The binder covers a mostly helical face of an EthD domain-containing protein from Chloroflexota, where nonpolar side chains lie among charged ones. The binder is a nanobody, and its residues are numbered sequentially along the chain, not by an antibody scheme. Every structure here is predicted, and every binding outcome is inferred from those structures rather than measured.

Target sequence: MQKLVFVLQLRDDMGREEALRYWREAHGPIACKLPGLKKYVQDHATAALEGDLQFGGVAELWFDSREALESALASPEWRATLADVPNFAVLERSWGALVDEVAVV

Starting nanobody: EVQLVESGGGLVQPGGSLRLSCAASGRITSSYDMGWFRQAPGKGRELVASIFDSGGRTYYPDSVEGRFTISRDNAKRMVYLQMNSLRAEDTAVYYCAAWKVTGVFTLIQYWGQGTQVTVSS

Predicted complex (target, then binder):
């Protein structure tokens, strides 16, 4: 399994609950159309451990292989997913990475 | 100067049809994906149709699949949305959009001003 992690910054001009609802209910179905996507999880940040919340949440996306993941990132479905992000988040202040998921326990 | 100008909105009865048009100017070329988003009162804006570069593949969410058809004419720089079997829940402002992604997640995106569609008896 190969995994993409994407850390999202929510729009400042939108209520937090409204942006998270949009992410779950409107954006989620768009992202679910990615070719080869096996699992999709949204982590909605609820509270900072200290200080202020530094982000809105984390998207986690799983693919069977690196090749499947790279193919999805080149797909029209990926472009449509990104085109929808500004409806709830600030893409320029968000960031992503490919990760190896290591289960320690 | 990039502009997207929508037309074709209006009032229609349930079960009726409308065709929206979007005229693109400036740097918008066949290398841009194009599509339609809609925003109902009190709701977020949602994607309802995409047509990917060169007028090839299309995408529709389940809520409109089978009822809406997007097409494009690259020579005329036009994008169309044929909306059939309209329902009250399709009432919204419809926005034309054009976008391009460079690298993995660098988005270039343009929006029109919107056209109102009202489905009411």

Each mutant is compared with the parent, the best design up to that point.

What do Ser50Leu in CDR2 and Trp99Glu in CDR3 do together? Predicted binding is reduced. Trp99 lies against the target's Arg79 and Ala83, whereas glutamate only grazes Arg79. Leu50 gains contact with target Pro76 and Arg79, but the binder shifts, losing its contacts with target Tyr22, Ile30 and Lys33. Losing the broad ring may matter, though neither change is tested alone.

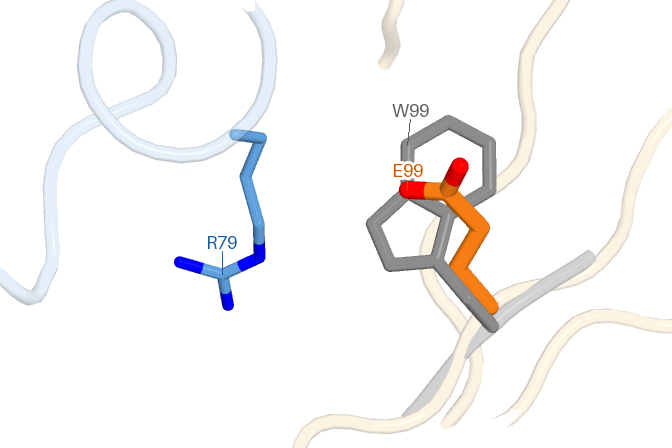
Trp99Glu beside target Arg79, with the old binder laid onto the new pose; in close-ups the old side chain is gray, the new one orange and target residues blue. Here and below, any dashes link polar atoms that lie close in one sampled model; only those that persist from model to model count as bonds in the text.

How does CDR3 respond to Val101Ile with Val104Ile? This pair reduces predicted binding. Position 101 still rests on the target's Arg79 and Leu82, and 104 keeps its backbone hydrogen bond to target Trp78. However, binder Leu107 loses target Leu82, so the extra bulk may disturb the loop's fit.

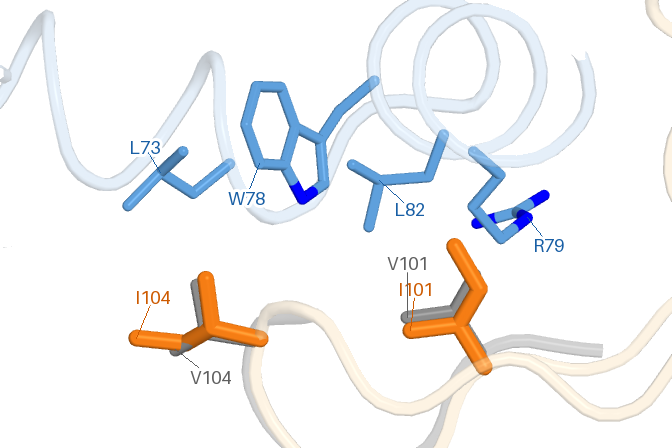
Val101Ile and Val104Ile with target Leu73, Trp78, Arg79 and Leu82.

What about Val104Asp with Leu107Asn, in the same loop? The mutant has reduced predicted binding. Asp104 loses the bond to target Trp78 and finds no stable partner. Leu107 covers the target's Leu82, Ala83, Pro86 and Leu91, while asparagine retains Leu91 and hydrogen-bonds to the Leu82 backbone. Polar groups probably suit this greasy surface poorly.

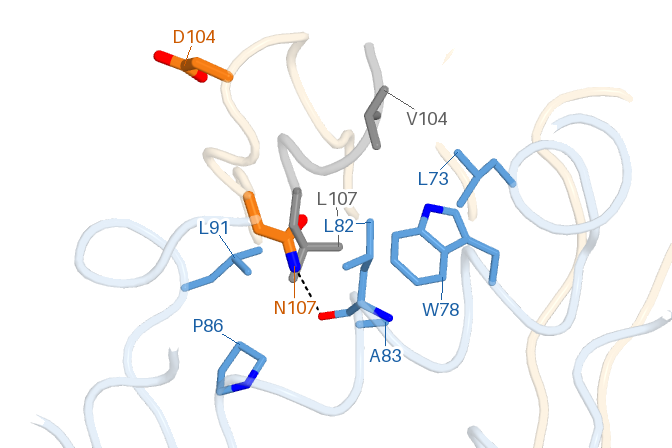
Val104Asp and Leu107Asn with target Leu73, Trp78, Leu82, Ala83, Pro86 and Leu91.

What follows from Asp33Pro in CDR1? Predicted binding is greatly reduced. Aspartate forms a salt bridge with the target's Arg79, and proline both removes the charge and constrains the backbone. The mutant cannot be placed reliably on the target, so its contacts are unknown.

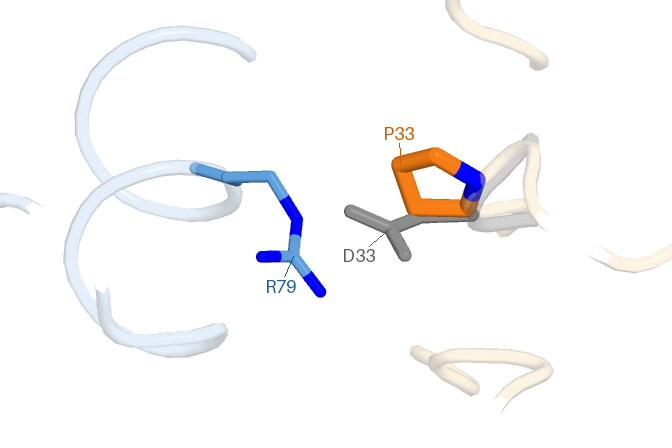
Asp33Pro near target Arg79, with the mutant laid onto the parent's pose.

What is the effect of Asp53Glu in CDR2? Predicted binding is improved, and this mutant becomes the parent. Both acids form a salt bridge with the target's Arg79. The extra methylene may allow better geometry, but the contacts alone do not explain the gain.

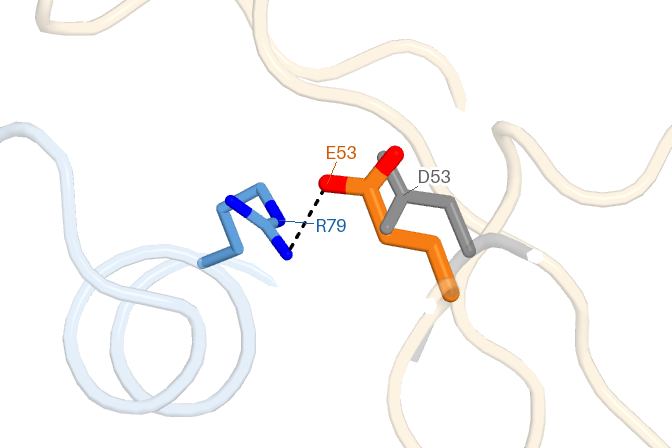
Asp53Glu beside target Arg79.

How does Leu107Met fare in CDR3? It reduces predicted binding. Methionine touches the same target residues, Leu82, Ala83, Pro86 and Leu91, though binder Trp99 loses target Ala80. Branched leucine may fill this patch better than a flexible, straight chain.

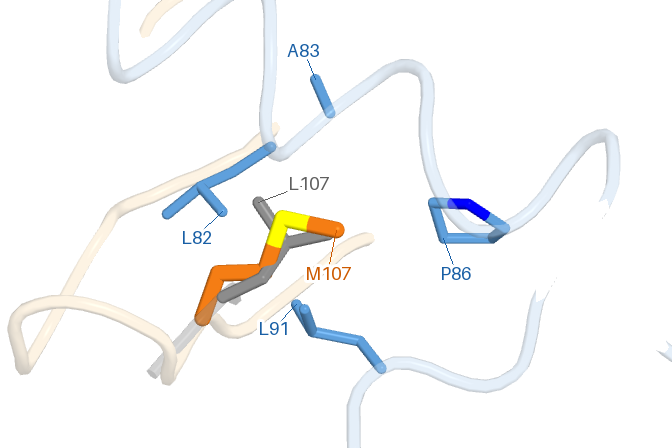
Leu107Met with target Leu82, Ala83, Pro86 and Leu91.

What does Asp33Ser do in CDR1? The result is a large reduction in predicted binding. The salt bridge to target Arg79 disappears, and serine merely brushes target Ala83. The binder shifts toward the target's Asn87 and off Ile30 and Pro76, suggesting that the charge pair helps hold it in position.

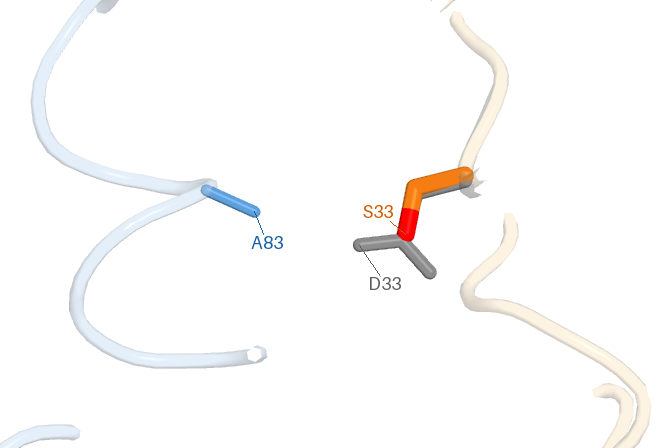
Asp33Ser near target Ala83, with the old binder laid onto the new pose.

And Leu107Arg in CDR3? Predicted binding is sharply reduced, and no dependable pose emerges. A long, charged side chain is probably a poor match for the nonpolar patch that leucine covers, between the target's Leu82 and Leu91.

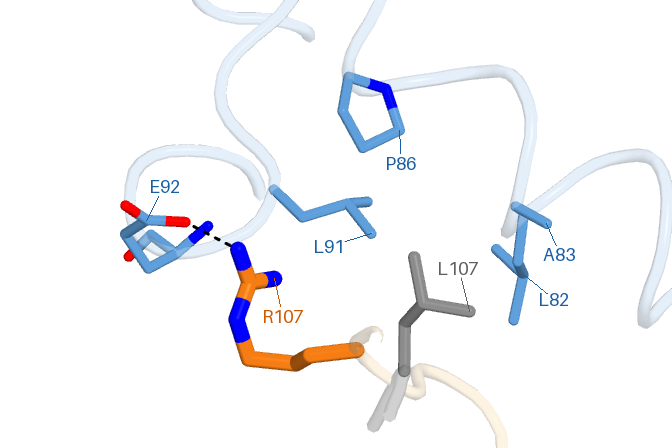
Leu107Arg with target Leu82, Ala83, Pro86, Leu91 and Glu92.

What happens with Asp33Gln? This change greatly reduces predicted binding and leaves the pose uncertain. Glutamine can hydrogen-bond but cannot form a salt bridge with the target's Arg79. Three different neutral replacements all cost heavily, which points to the negative charge as the feature that matters.

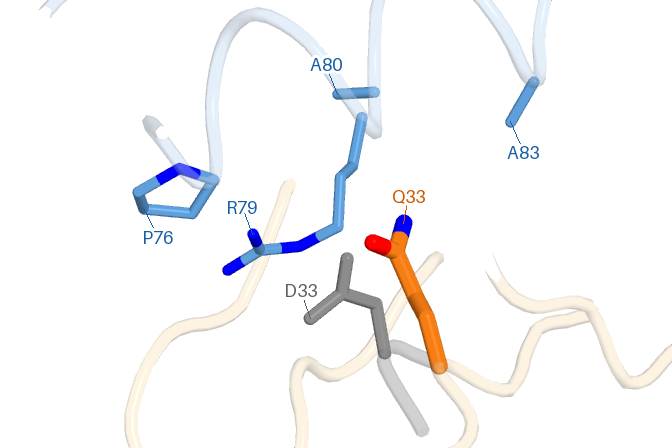
Asp33Gln with target Pro76, Arg79, Ala80 and Ala83.

How does the CDR3 pair Val101Ser and Phe105Ile behave? Predicted binding is much reduced, with no trustworthy placement on the target. In the parent, Val101 leans on the target's Arg79 and Leu82, and Phe105 on its Phe6. Both changes remove nonpolar surface, and this mutant alone cannot apportion the loss.

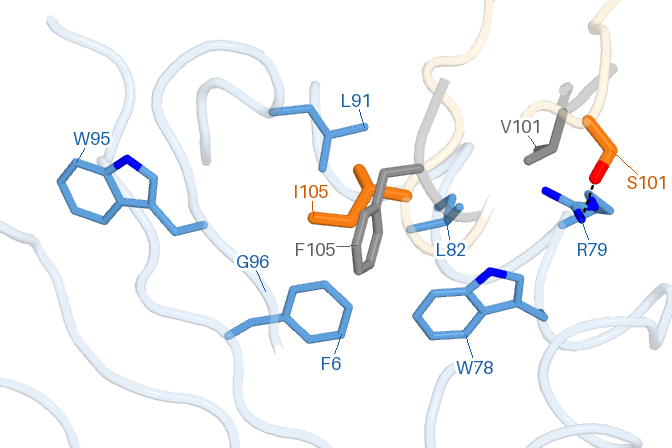
Val101Ser and Phe105Ile with target Phe6, Trp78, Arg79, Leu82, Leu91, Trp95 and Gly96.

What does Phe105Ile do by itself? It improves predicted binding and joins Glu53 in the new parent. Isoleucine keeps the contact with Phe6, on a target strand, and may fit there more easily than a ring. This implicates Val101Ser in the previous loss, presumably because serine cannot replace valine's nonpolar packing.

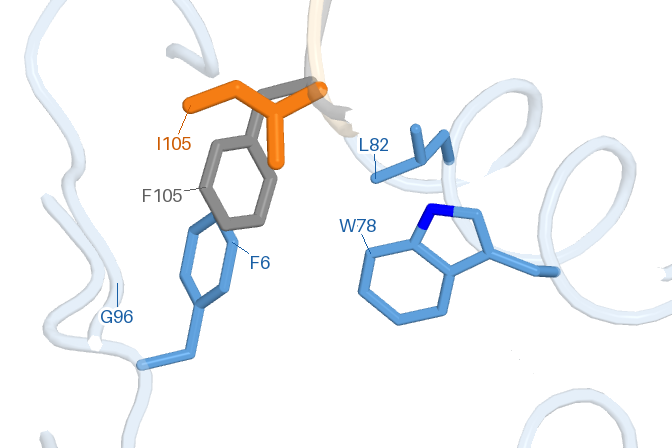
Phe105Ile with target Phe6, Trp78, Leu82 and Gly96.

What comes of Arg57Ala in CDR2? Predicted binding is essentially unchanged, and the parent stays. Arginine lies on the target's Pro76 and forms a salt bridge with Glu77, while alanine holds neither. This bridge apparently adds little, perhaps because water competes for the charges.

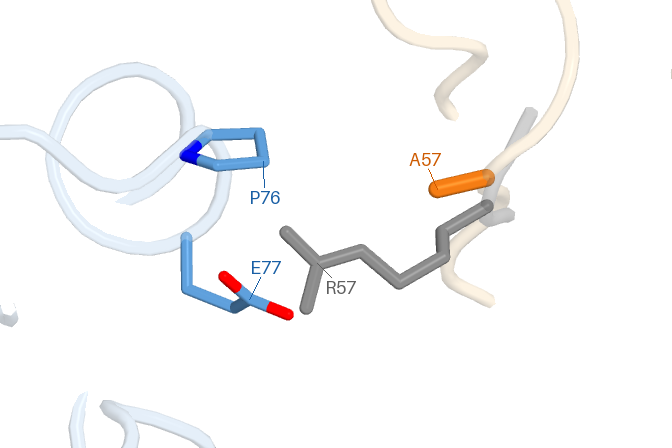
Arg57Ala with target Pro76 and Glu77.

What about Tyr59Gln, further along CDR2? It leaves predicted binding about the same and is not adopted. Tyrosine touches the target's Ile30 and Lys33, and glutamine keeps only Lys33. Binder Arg45 also loses a hydrogen bond to target Asn87, and binder Arg57 leaves target Pro76, so these contacts seem to carry little weight.

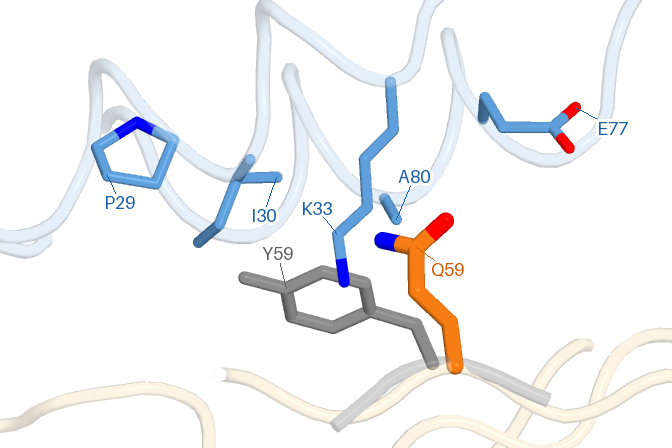
Tyr59Gln with target Pro29, Ile30, Lys33, Glu77 and Ala80.

How do Phe52Ser and Arg57Ser act together in CDR2? Predicted binding is improved, and both changes pass into the parent. Ser52 keeps the target's Pro76 but gives up Ala80. Ser57 also touches Pro76 and replaces the salt bridge to target Glu77 with a hydrogen bond, while binder Tyr59 gains target Pro29. Smaller residues may let the loop settle against the helix, though neither serine can be credited separately.

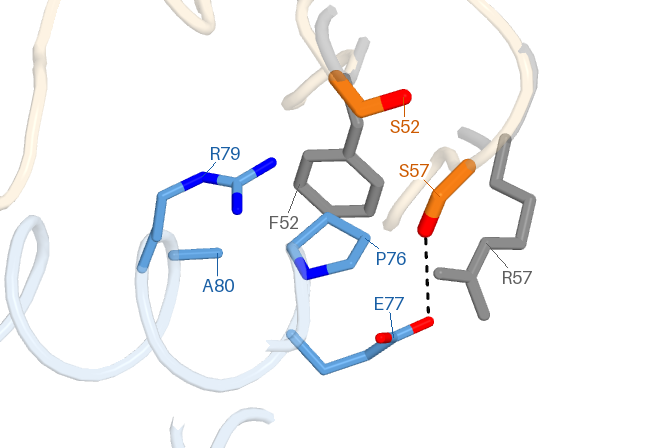
Phe52Ser and Arg57Ser with target Pro76, Glu77, Arg79 and Ala80.

What does Ile105Leu do in CDR3? Predicted binding is effectively unchanged, so isoleucine stays. Leucine keeps the target's Phe6 and adds Trp78 without evident benefit. Either branched side chain seems to suit this spot.

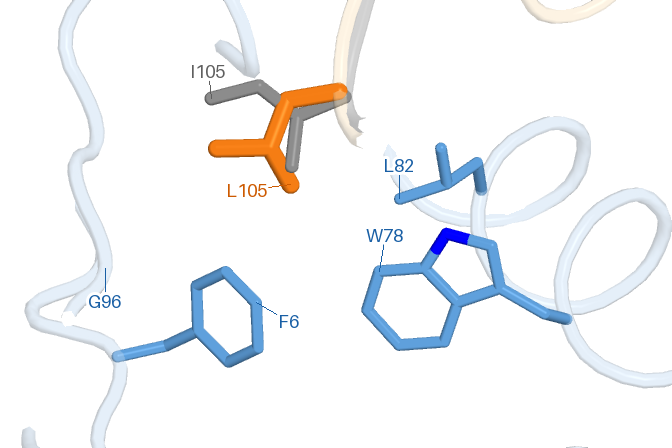
Ile105Leu with target Phe6, Trp78, Leu82 and Gly96.

What is the effect of Gln109Glu in CDR3? Predicted binding is greatly reduced, and the model gives no reliable pose. Glutamine hydrogen-bonds to the backbone of target Ala83, probably by donating to its carbonyl. Glutamate has a similar shape but cannot donate, and would put a negative charge beside that oxygen.

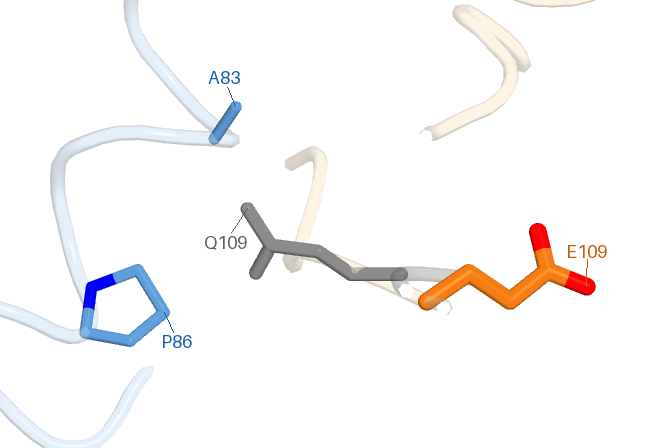
Gln109Glu near target Ala83 and Pro86, with the mutant laid onto the parent's pose.

The best design overall carries Phe52Ser, Asp53Glu, Arg57Ser and Phe105Ile. Its predicted binding is greatly improved over the start, and its interface is modelled with confidence.

Final nanobody: EVQLVESGGGLVQPGGSLRLSCAASGRITSSYDMGWFRQAPGKGRELVASISESGGSTYYPDSVEGRFTISRDNAKRMVYLQMNSLRAEDTAVYYCAAWKVTGVITLIQYWGQGTQVTVSS

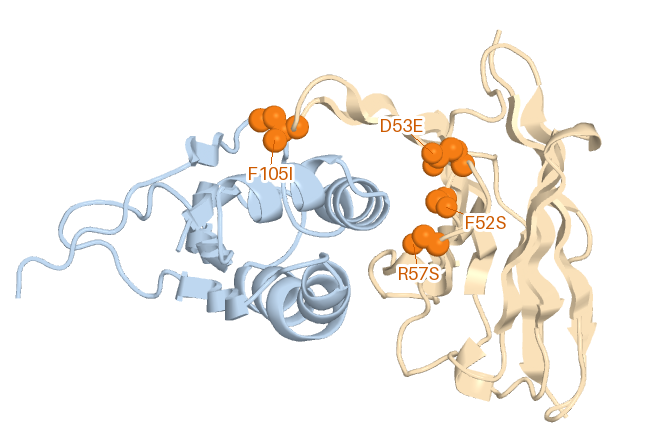
The whole final complex, with the target pale blue, the binder pale orange and side chains that differ from the start as orange spheres.

On this target, the predictions favor two acids paired with its Arg79: aspartate at binder position 33 and glutamate at 53. They favor a closely fitted, nonpolar CDR3, with Val101 against target Arg79 and Leu82, isoleucine or leucine at 105 against target Phe6, and Leu107 on the patch of target Leu82, Ala83, Pro86 and Leu91. Binder Gln109 supplies a hydrogen bond to the target's Ala83 backbone. Binder Trp99 and Val104 look worth keeping, although each is changed only as part of a pair.

Near the target's Pro76 and Glu77, serines at binder positions 52 and 57 are favored together, and position 59 tolerates glutamine. The predictions argue against a neutral residue at 33, an acid at 109, serine at 101, extra bulk at 101 and 104 together, and methionine or a polar or charged residue at 107.